User: Here are the two sequences.

Target, an archaeal Rieske domain-containing protein: MSQERATGPQEIKVAEPNEIMDGGSKIIQVQGRNIALFRVKDQYFAISNNCLHRGGPLGEGEVRNYEVTCPWHGWKYNLLDGSFSLIPTLKVKTYPVKVEPEGIFIEA

Starting binder, a nanobody: EVQLVESGGGLVQAGGSLRLFCAASGFTIDYPLMAWLRQAPGKRREWVALIFDDGRINYADSVKDRFTISRDNAKNTVSLQMNSLKPEDTAIYFCARISPYNKMLWGQGTQVTVSS

A model of the two together, with the target as the first chain:
């Protein structure tokens, strides 16, 4: 019996405090998932790193007005809810983020 | 000229089927995400089905298992087979191409009316 399956989603530390500059991002691997973590005006957002188009790395994209632009073909996603700007009901997965004194955590 | 022309709409009884077609002309080679969207009276345009250039397909939950999108690159067409139609499927259906940098091309649409 695996103990990692005891209860609910787990909080996983993904960054040190202030490791990510304002407007910056970090691409992380969590349980085999490729996740992009963004910091905007002291808020943190975590979304799947894989653009819906062809898997482009969203964590390398430019962020403006809480939107990230995929660097490969310019698809834009809302960081709050993961929605694709042209068809907002189509979304990349998002992950809740908690900011603690000891670091930045996501629920995966 | 670049355009998309939808056809195949009409009046059908609930439980019936329709097949929509989308003919594309004037296309330059691109990274097309092709989609069907629909707009019911008084509602926002919503996503119905998407097909990627690599053949991956996504459907809105409300049409999953009832609708089938397909693409014929040789004929430059996309189609939507709609089975088990319901009155709530009544809408104008649009074919769309999604291009890089948030550019969308779509046609004039075709009306589908499902009577109860």
């Amino acid at each position: 019996m695996s103990q990692e399956r005891a209860t609910g989603p787990q909080e996983i530390k993904v960054a040190e405090p202030n490791e990510i500059m304002d407007g910056g991002s970090k691409i992380i691997q969590v349980q085999g998932r490729n996740i992009a973590l963004f910091r905007v005006k002291d808020q943190y957002f975590a979304i799947s790193n894989n653009c819906l188009h062809r898997g482009g790395p969203l964590g390398e994209g430019e962020v403006r007005n809480y939107e990230v632009t995929c660097p490969w073909h310019g698809w834009k996603y809302n960081l709050l809810d993961g929605s694709f700007s042209l068809i907002p009901t189509l979304k990349v997965k998002t992950y809740p983020v908690k900011v603690e004194p000891e670091g930045i955590f996501i629920e995966a | 000229e670049v355009q998309l022309v939808e056809s195949g709409g009409g009046l059908v009884q609930a439980g019936g089927s329709l097949r929509l077609f989308c003919a594309a002309s004037g296309f330059t080679i691109d990274y097309p995400l092709m989609a069907w969207l629909r707009q019911a009276p008084g509602k926002r345009r919503e996503w119905v089905a998407l097909i990627f250039d690599d053949g991956r397909i996504n459907y809105a939950d409300s049409v999953k298992d009832r609708f089938t999108i397909s693409r014929d690159n040789a004929k430059n067409t996309v189609s939507l087979q709609m089975n088990s139609l319901k009155p709530e499927d009544t809408a104008i259906y649009f074919c769309a191409r999604i291009s890089p940098y948030n550019k969308m091309l779509w046609g004039q649409g075709t009306q589908v009316t499902v009577s109860s």

Where do they meet?

Expert: The structures and binding outcomes here are all computational estimates, and none has been measured. Numbering runs sequentially along each chain, not by an antibody scheme.

The target's site is mostly loops, spanning Leu52 to Arg54, His73 to Lys76 and Phe84 to Leu90. The binder's CDR2 reaches the first stretch and, with framework Trp47, the last. CDR3 lies against the target's His73, Gly74, Lys76, Ser85 and Leu86.

User: Is the binder's tyrosine 101 to tryptophan mutant worth pursuing?

Expert: Not for binding; the prediction is about unchanged. This CDR3 residue keeps its backbone hydrogen bond to target His73 and its packing on His73 and Gly74. The larger ring also reaches target Trp72, without evident benefit.

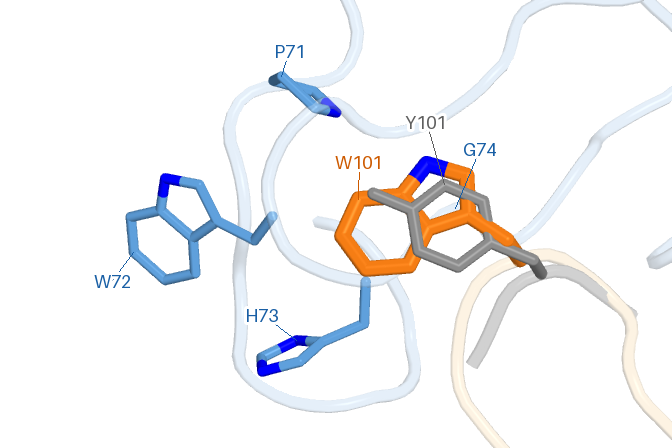
Tyrosine 101 to tryptophan near target Trp72, His73 and Gly74, with the old side chain gray, the new orange and target residues blue. Dashes in these pictures mark polar contacts in a single prediction; a bond that most other predictions lack is treated as absent in the text.

User: How does aspartate 53 to asparagine, asparagine 102 to arginine and lysine 103 to asparagine fare?

Expert: It is predicted to fare worse, with no reliable pose. Neutralizing CDR2's Asp53 forfeits a salt bridge to target Arg54. In CDR3, arginine replaces a hydrogen-bond partner of target Ser85 and may repel target Lys76. Lys103 has no steady contact to lose.

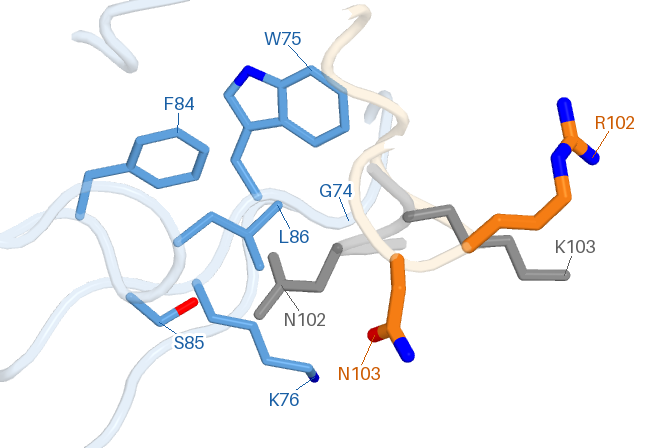
Asparagine 102 to arginine and lysine 103 to asparagine, overlaid on the earlier pose near target Lys76, Ser85 and Leu86.

User: With arginine 56 to phenylalanine and serine 99 to proline, should we expect improvement?

Expert: No, expect a decline. The pose is uncertain, but phenylalanine cannot replace the hydrogen bonds from CDR2's Arg56 to the target backbone at Leu52 and His53. Ser99 lacks steady contacts, though proline could reshape CDR3.

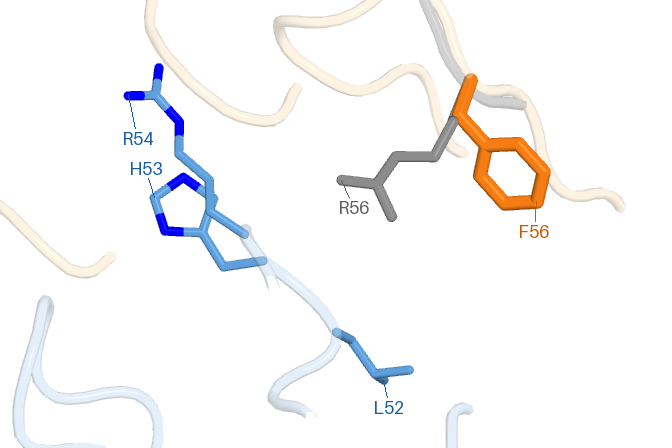
Arginine 56 to phenylalanine, overlaid on the earlier pose near target Leu52, His53 and Arg54.

User: Is methionine 104 to leucine worth pursuing?

Expert: Not for binding, which is predicted to stay level. CDR3's Met104 rests on target Leu86. Leucine is similarly hydrophobic, but its placement is uncertain.

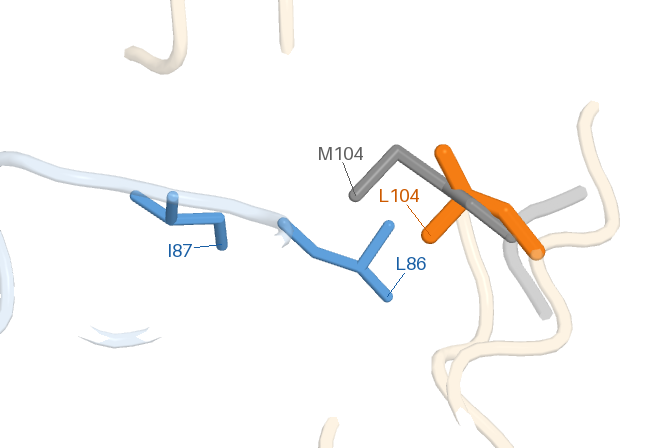
Methionine 104 to leucine near target Leu86 and Ile87.

User: How does asparagine 58 to phenylalanine with proline 100 to glutamine compare?

Expert: About equally, by prediction. Position 58 in CDR2 loses its faint touch on target Leu90, while glutamine, like proline, packs on target His73. Binder Asn102 gains a hydrogen bond to the target's Lys76 backbone, but binder Tyr101 loses packing, perhaps offsetting it.

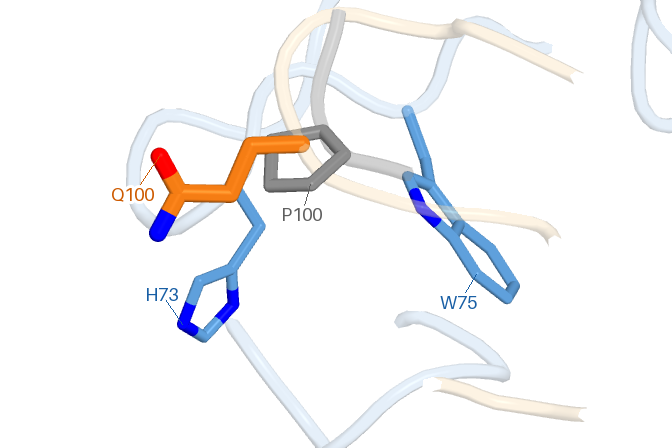
Proline 100 to glutamine near target His73 and Trp75.

User: If we introduce leucine 50 to proline and proline 100 to aspartate, should the binder improve?

Expert: Yes, improvement is expected, and this becomes the running best. CDR2's position 50 still packs on target Ile87 and Leu90, and position 100 on target His73. The gains lie elsewhere: binder Tyr31 makes a backbone hydrogen bond to target Arg54, and binder Phe52 packs on target Leu90. The loops may settle differently, though neither substitution can claim sole credit.

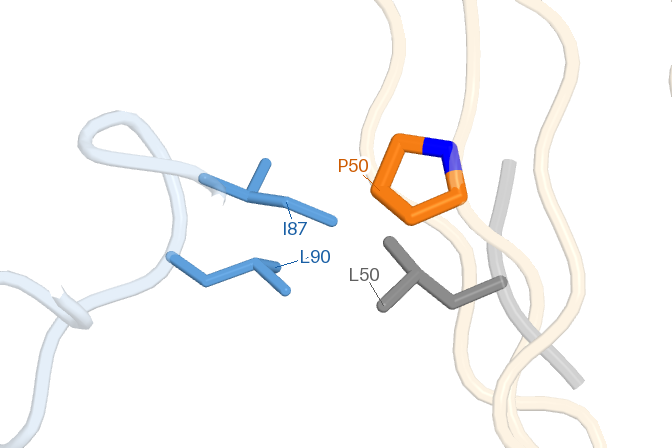
Leucine 50 to proline near target Ile87 and Leu90.

User: Is aspartate 53 to lysine, arginine 56 to phenylalanine and isoleucine 98 to glutamate worth pursuing?

Expert: No, predicted binding is far worse, with no dependable pose. Lysine would face target Arg54 with a like charge, and phenylalanine cannot hydrogen-bond to target Leu52. Glutamate puts a charge where CDR3's Ile98 meets the hydrophobic target Phe84.

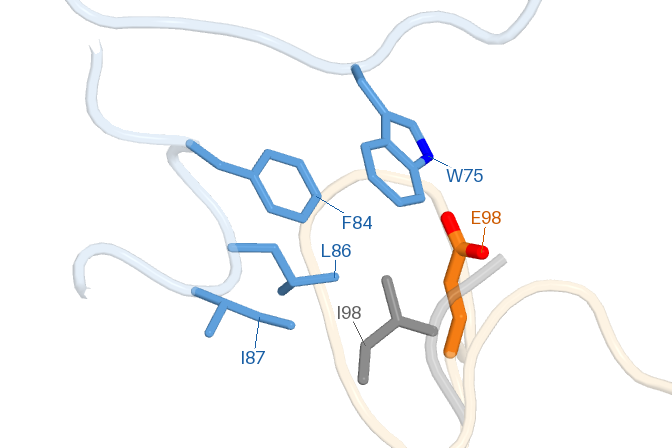
Isoleucine 98 to glutamate near target Trp75, Phe84, Leu86 and Ile87.

User: How does tyrosine 31 to lysine with aspartate 100 to glycine fare?

Expert: About equally in the predictions. Position 31 in CDR1 loses its packing on target His53 and Arg54 but keeps the backbone hydrogen bond, which needs no particular side chain. Glycine only grazes target His73 and Trp75. The lost packing appears dispensable here.

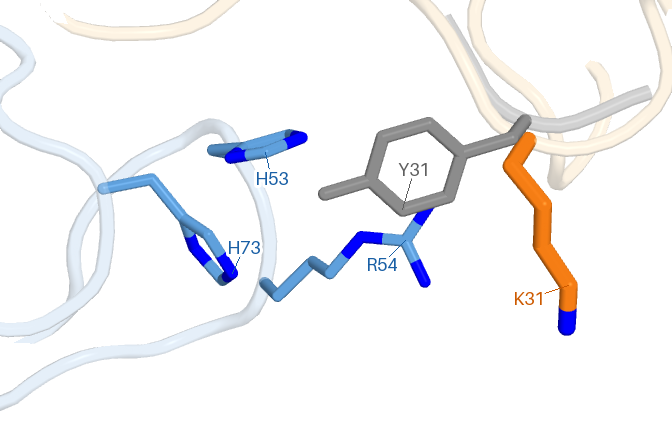
Tyrosine 31 to lysine near target His53, Arg54 and His73.

User: Should leucine 33 to tryptophan with aspartate 53 to glycine improve it?

Expert: No, expect a steep decline, with the pose unresolved. CDR1's Leu33 sits against target Trp75, where tryptophan may be too bulky, and glycine removes the salt bridge to target Arg54.

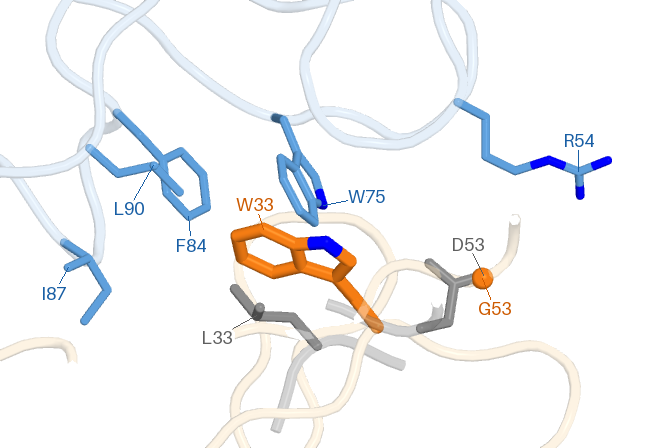
Leucine 33 to tryptophan and aspartate 53 to glycine near target Arg54, Trp75 and Phe84.

User: Is phenylalanine 52 to tyrosine, arginine 56 to phenylalanine and asparagine 58 to methionine worth pursuing?

Expert: No, it is predicted to bind far worse and has no trustworthy pose. Tyrosine adds a hydroxyl where binder Phe52 nestles against target Leu52, Trp75 and Leu90. The other substitutions remove side chains that hydrogen-bond to target Leu52 and Thr89. Any could contribute.

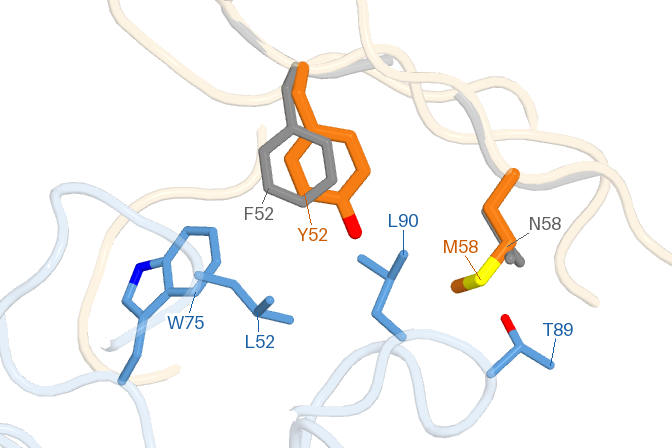
Phenylalanine 52 to tyrosine and asparagine 58 to methionine, overlaid on the earlier pose near target Leu52, Trp75, Thr89 and Leu90.

User: How does aspartate 100 to glutamine fare?

Expert: Worse, by prediction. Both residues pack on target His73, so the contacts don't explain it. Charge alone seems an incomplete answer, since glycine is tolerated alongside Lys31.

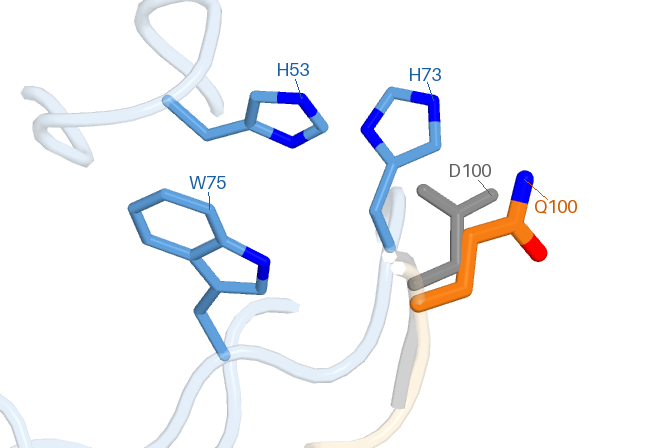
Aspartate 100 to glutamine near target His53, His73 and Trp75.

User: With leucine 33 to isoleucine, aspartate 100 to glutamate and tyrosine 101 to tryptophan, should we expect improvement?

Expert: No, a decline is expected, and the pose is unclear. Isoleucine changes the branching against target Trp75, while the other two enlarge side chains beside target His73. The fit may be sensitive to shape.

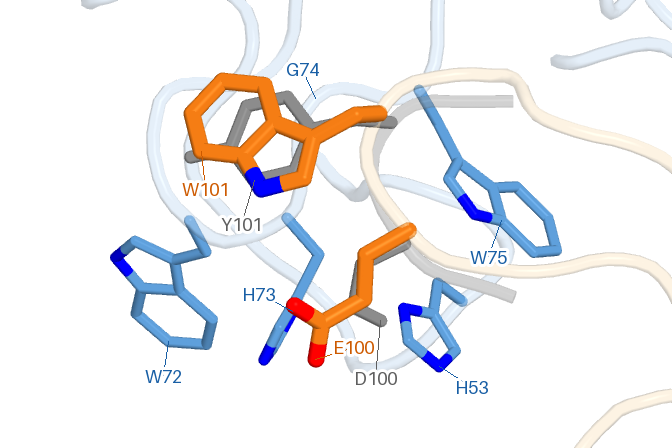
Aspartate 100 to glutamate and tyrosine 101 to tryptophan near target His53, His73, Gly74 and Trp75.

User: Is asparagine 58 to lysine with tyrosine 101 to tryptophan worth pursuing?

Expert: Yes, it is predicted to bind better and becomes the running best. Lysine gives up the hydrogen bond to target Thr89 but still packs on target Leu90, and tryptophan keeps tyrosine's contacts. Binder Ile98 gains packing on target Leu86, while binder Tyr31 loses its backbone hydrogen bond. Trp101 alone is neutral in the starting design, which hints at Lys58 without isolating it.

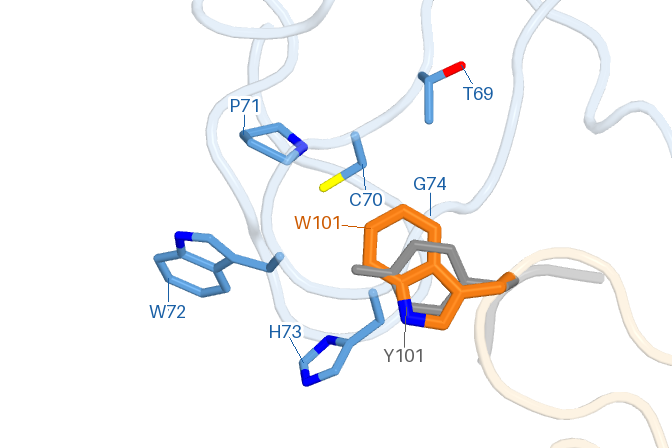
Tyrosine 101 to tryptophan near target Trp72, His73 and Gly74.

User: How does isoleucine 98 to valine, asparagine 102 to alanine and lysine 103 to arginine fare?

Expert: It is predicted to fare worse. Position 98 retreats from target Trp75, Leu86 and Ile87, keeping only Phe84. Alanine retains target Leu86 but loses Lys76 and the Ser85 hydrogen bond, and position 103 no longer brushes Leu86. CDR3's thinner contact probably explains the decline.

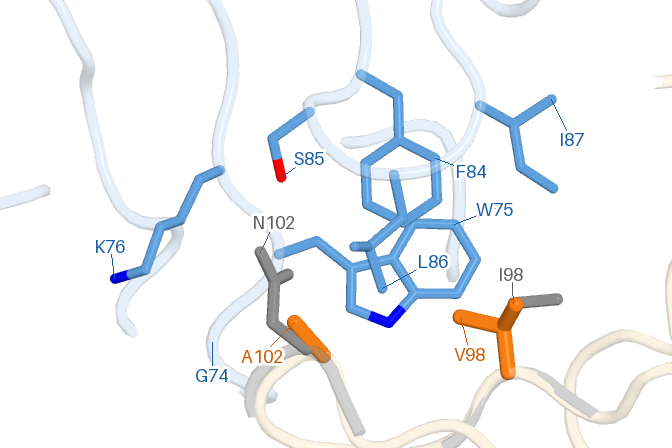
Isoleucine 98 to valine and asparagine 102 to alanine near target Trp75, Phe84, Ser85 and Leu86.

User: Should proline 50 to tyrosine with phenylalanine 52 to isoleucine improve the binder?

Expert: No, expect a large decline, with no convincing pose. Tyrosine may crowd target Ile87 and Leu90, where proline fits, and isoleucine lacks the flat ring that covers target Leu52, Trp75 and Leu90.

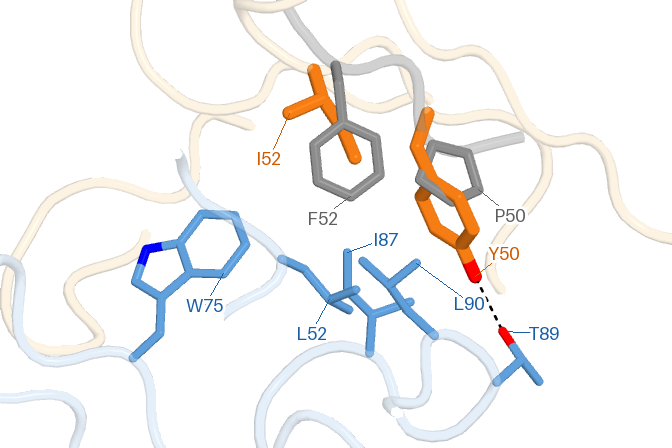
Proline 50 to tyrosine and phenylalanine 52 to isoleucine near target Leu52, Trp75, Ile87 and Leu90.

User: Is isoleucine 98 to valine, asparagine 102 to alanine and methionine 104 to leucine worth pursuing?

Expert: Yes, predicted binding is far better, making this the running best. Valine keeps target Trp75, Phe84, Leu86 and Ile87. Alanine trades asparagine's contacts for target Trp75, and leucine only skims target Leu86. Binder Leu33 gains target Ile87 and Leu90, and binder Asp100 leaves target His73 to hydrogen-bond with His53. Binder Tyr31 loses some packing, and binder Trp47 a hydrogen bond.

Smaller side chains may let the hydrophobic surfaces sit closer. Yet Val98 and Ala102 fare worse with Arg103 and Met104, and Leu104 alone is neutral in the starting design, so the combination seems to matter.

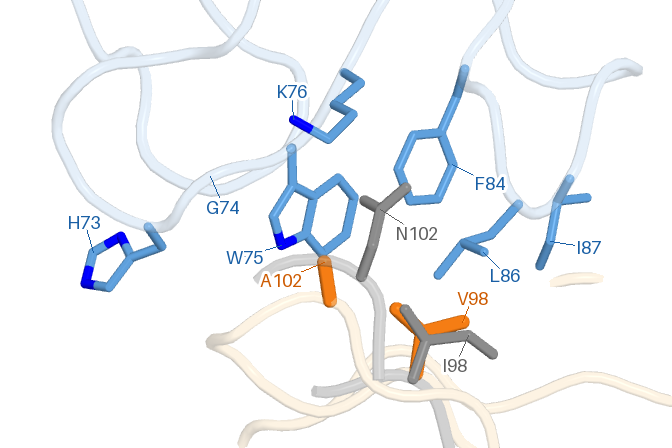
Isoleucine 98 to valine and asparagine 102 to alanine near target Trp75, Phe84, Leu86 and Ile87.

User: How does alanine 35 to tryptophan fare?

Expert: Far worse, by prediction, with no settled pose. Ala35, at the end of CDR1, just reaches target Ile87. There is probably no room for a large ring.

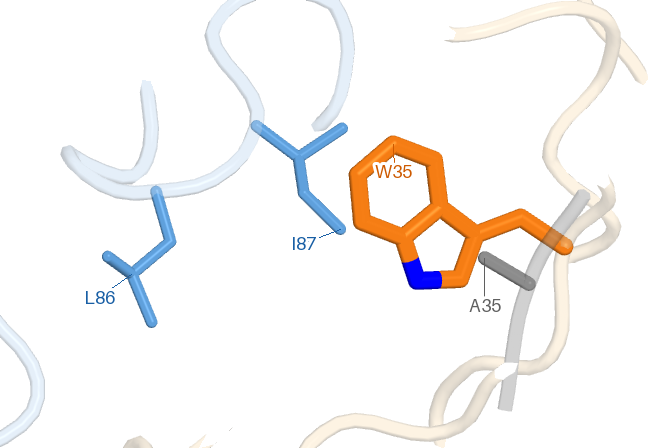
Alanine 35 to tryptophan near target Leu86 and Ile87.

User: If we introduce isoleucine 29 to proline, should we expect improvement?

Expert: Yes, improvement is expected, and it becomes the running best. Neither residue steadily touches the target, so contacts offer no explanation. Proline might stiffen CDR1 in a useful shape.

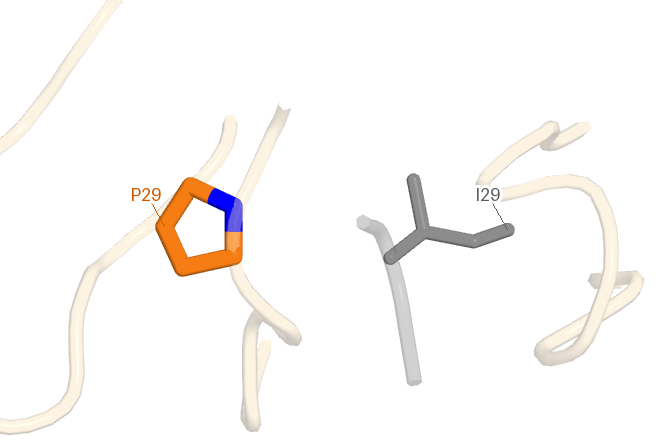
Isoleucine 29 to proline, with the old binder overlaid on the new pose and no target residue close enough to draw.

User: Is proline 50 to arginine with aspartate 100 to tyrosine worth pursuing?

Expert: No, it is predicted to bind far worse. Arginine keeps target Leu90 but loses Ile87, and brings a charge to a hydrophobic patch. Tyrosine moves its hydrogen bond from target His53 to His73. Despite some new contacts, binder Leu33 and Lys58 lose hydrophobic packing, and binder Arg56 comes near the like-charged target Arg54, plausibly outweighing the gains.

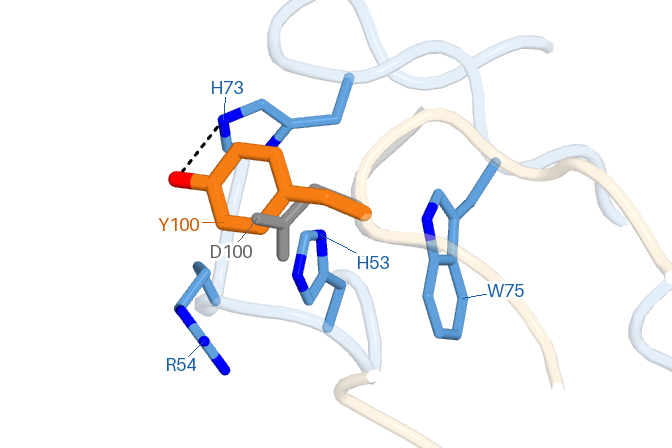
Aspartate 100 to tyrosine near target His53, Arg54, His73 and Trp75.

User: Which design comes out best, and what does this target want?

Expert: The best carries Pro29, Pro50, Lys58, Val98, Asp100, Trp101, Ala102 and Leu104. It is predicted to bind far better than the start, with a confidently modelled interface.

Its sequence: EVQLVESGGGLVQAGGSLRLFCAASGFTPDYPLMAWLRQAPGKRREWVAPIFDDGRIKYADSVKDRFTISRDNAKNTVSLQMNSLKPEDTAIYFCARVSDWAKLLWGQGTQVTVSS

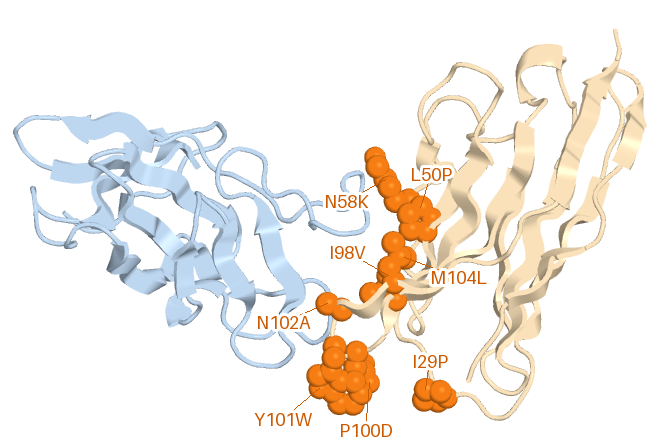
The final complex, with the target pale blue, the binder pale orange and side chains that differ from the start as orange spheres.

The predictions favor close hydrophobic packing over the target's Trp75, Phe84, Leu86, Ile87 and Leu90. The binder supplies it with compact side chains at Leu33, Pro50, Val98 and Ala102, aromatic rings at Trp47 and Phe52, and the long chain of Lys58.

At the polar edge, they favor an acid at binder position 53 for target Arg54, a hydrogen-bond donor at 56 for the target's Leu52 backbone, and a short aspartate at 100 for target His53. An aromatic at 101 covers target His73, and proline at 29 appears to help indirectly.

They disfavor bulk at binder positions 33, 35 and 50, charge at 50 or 98, longer side chains at 100, and replacing Phe52, Asp53 or Arg56. Most of those warnings come from combined substitutions; only tryptophan at 35 and glutamine at 100 are predicted to hurt on their own.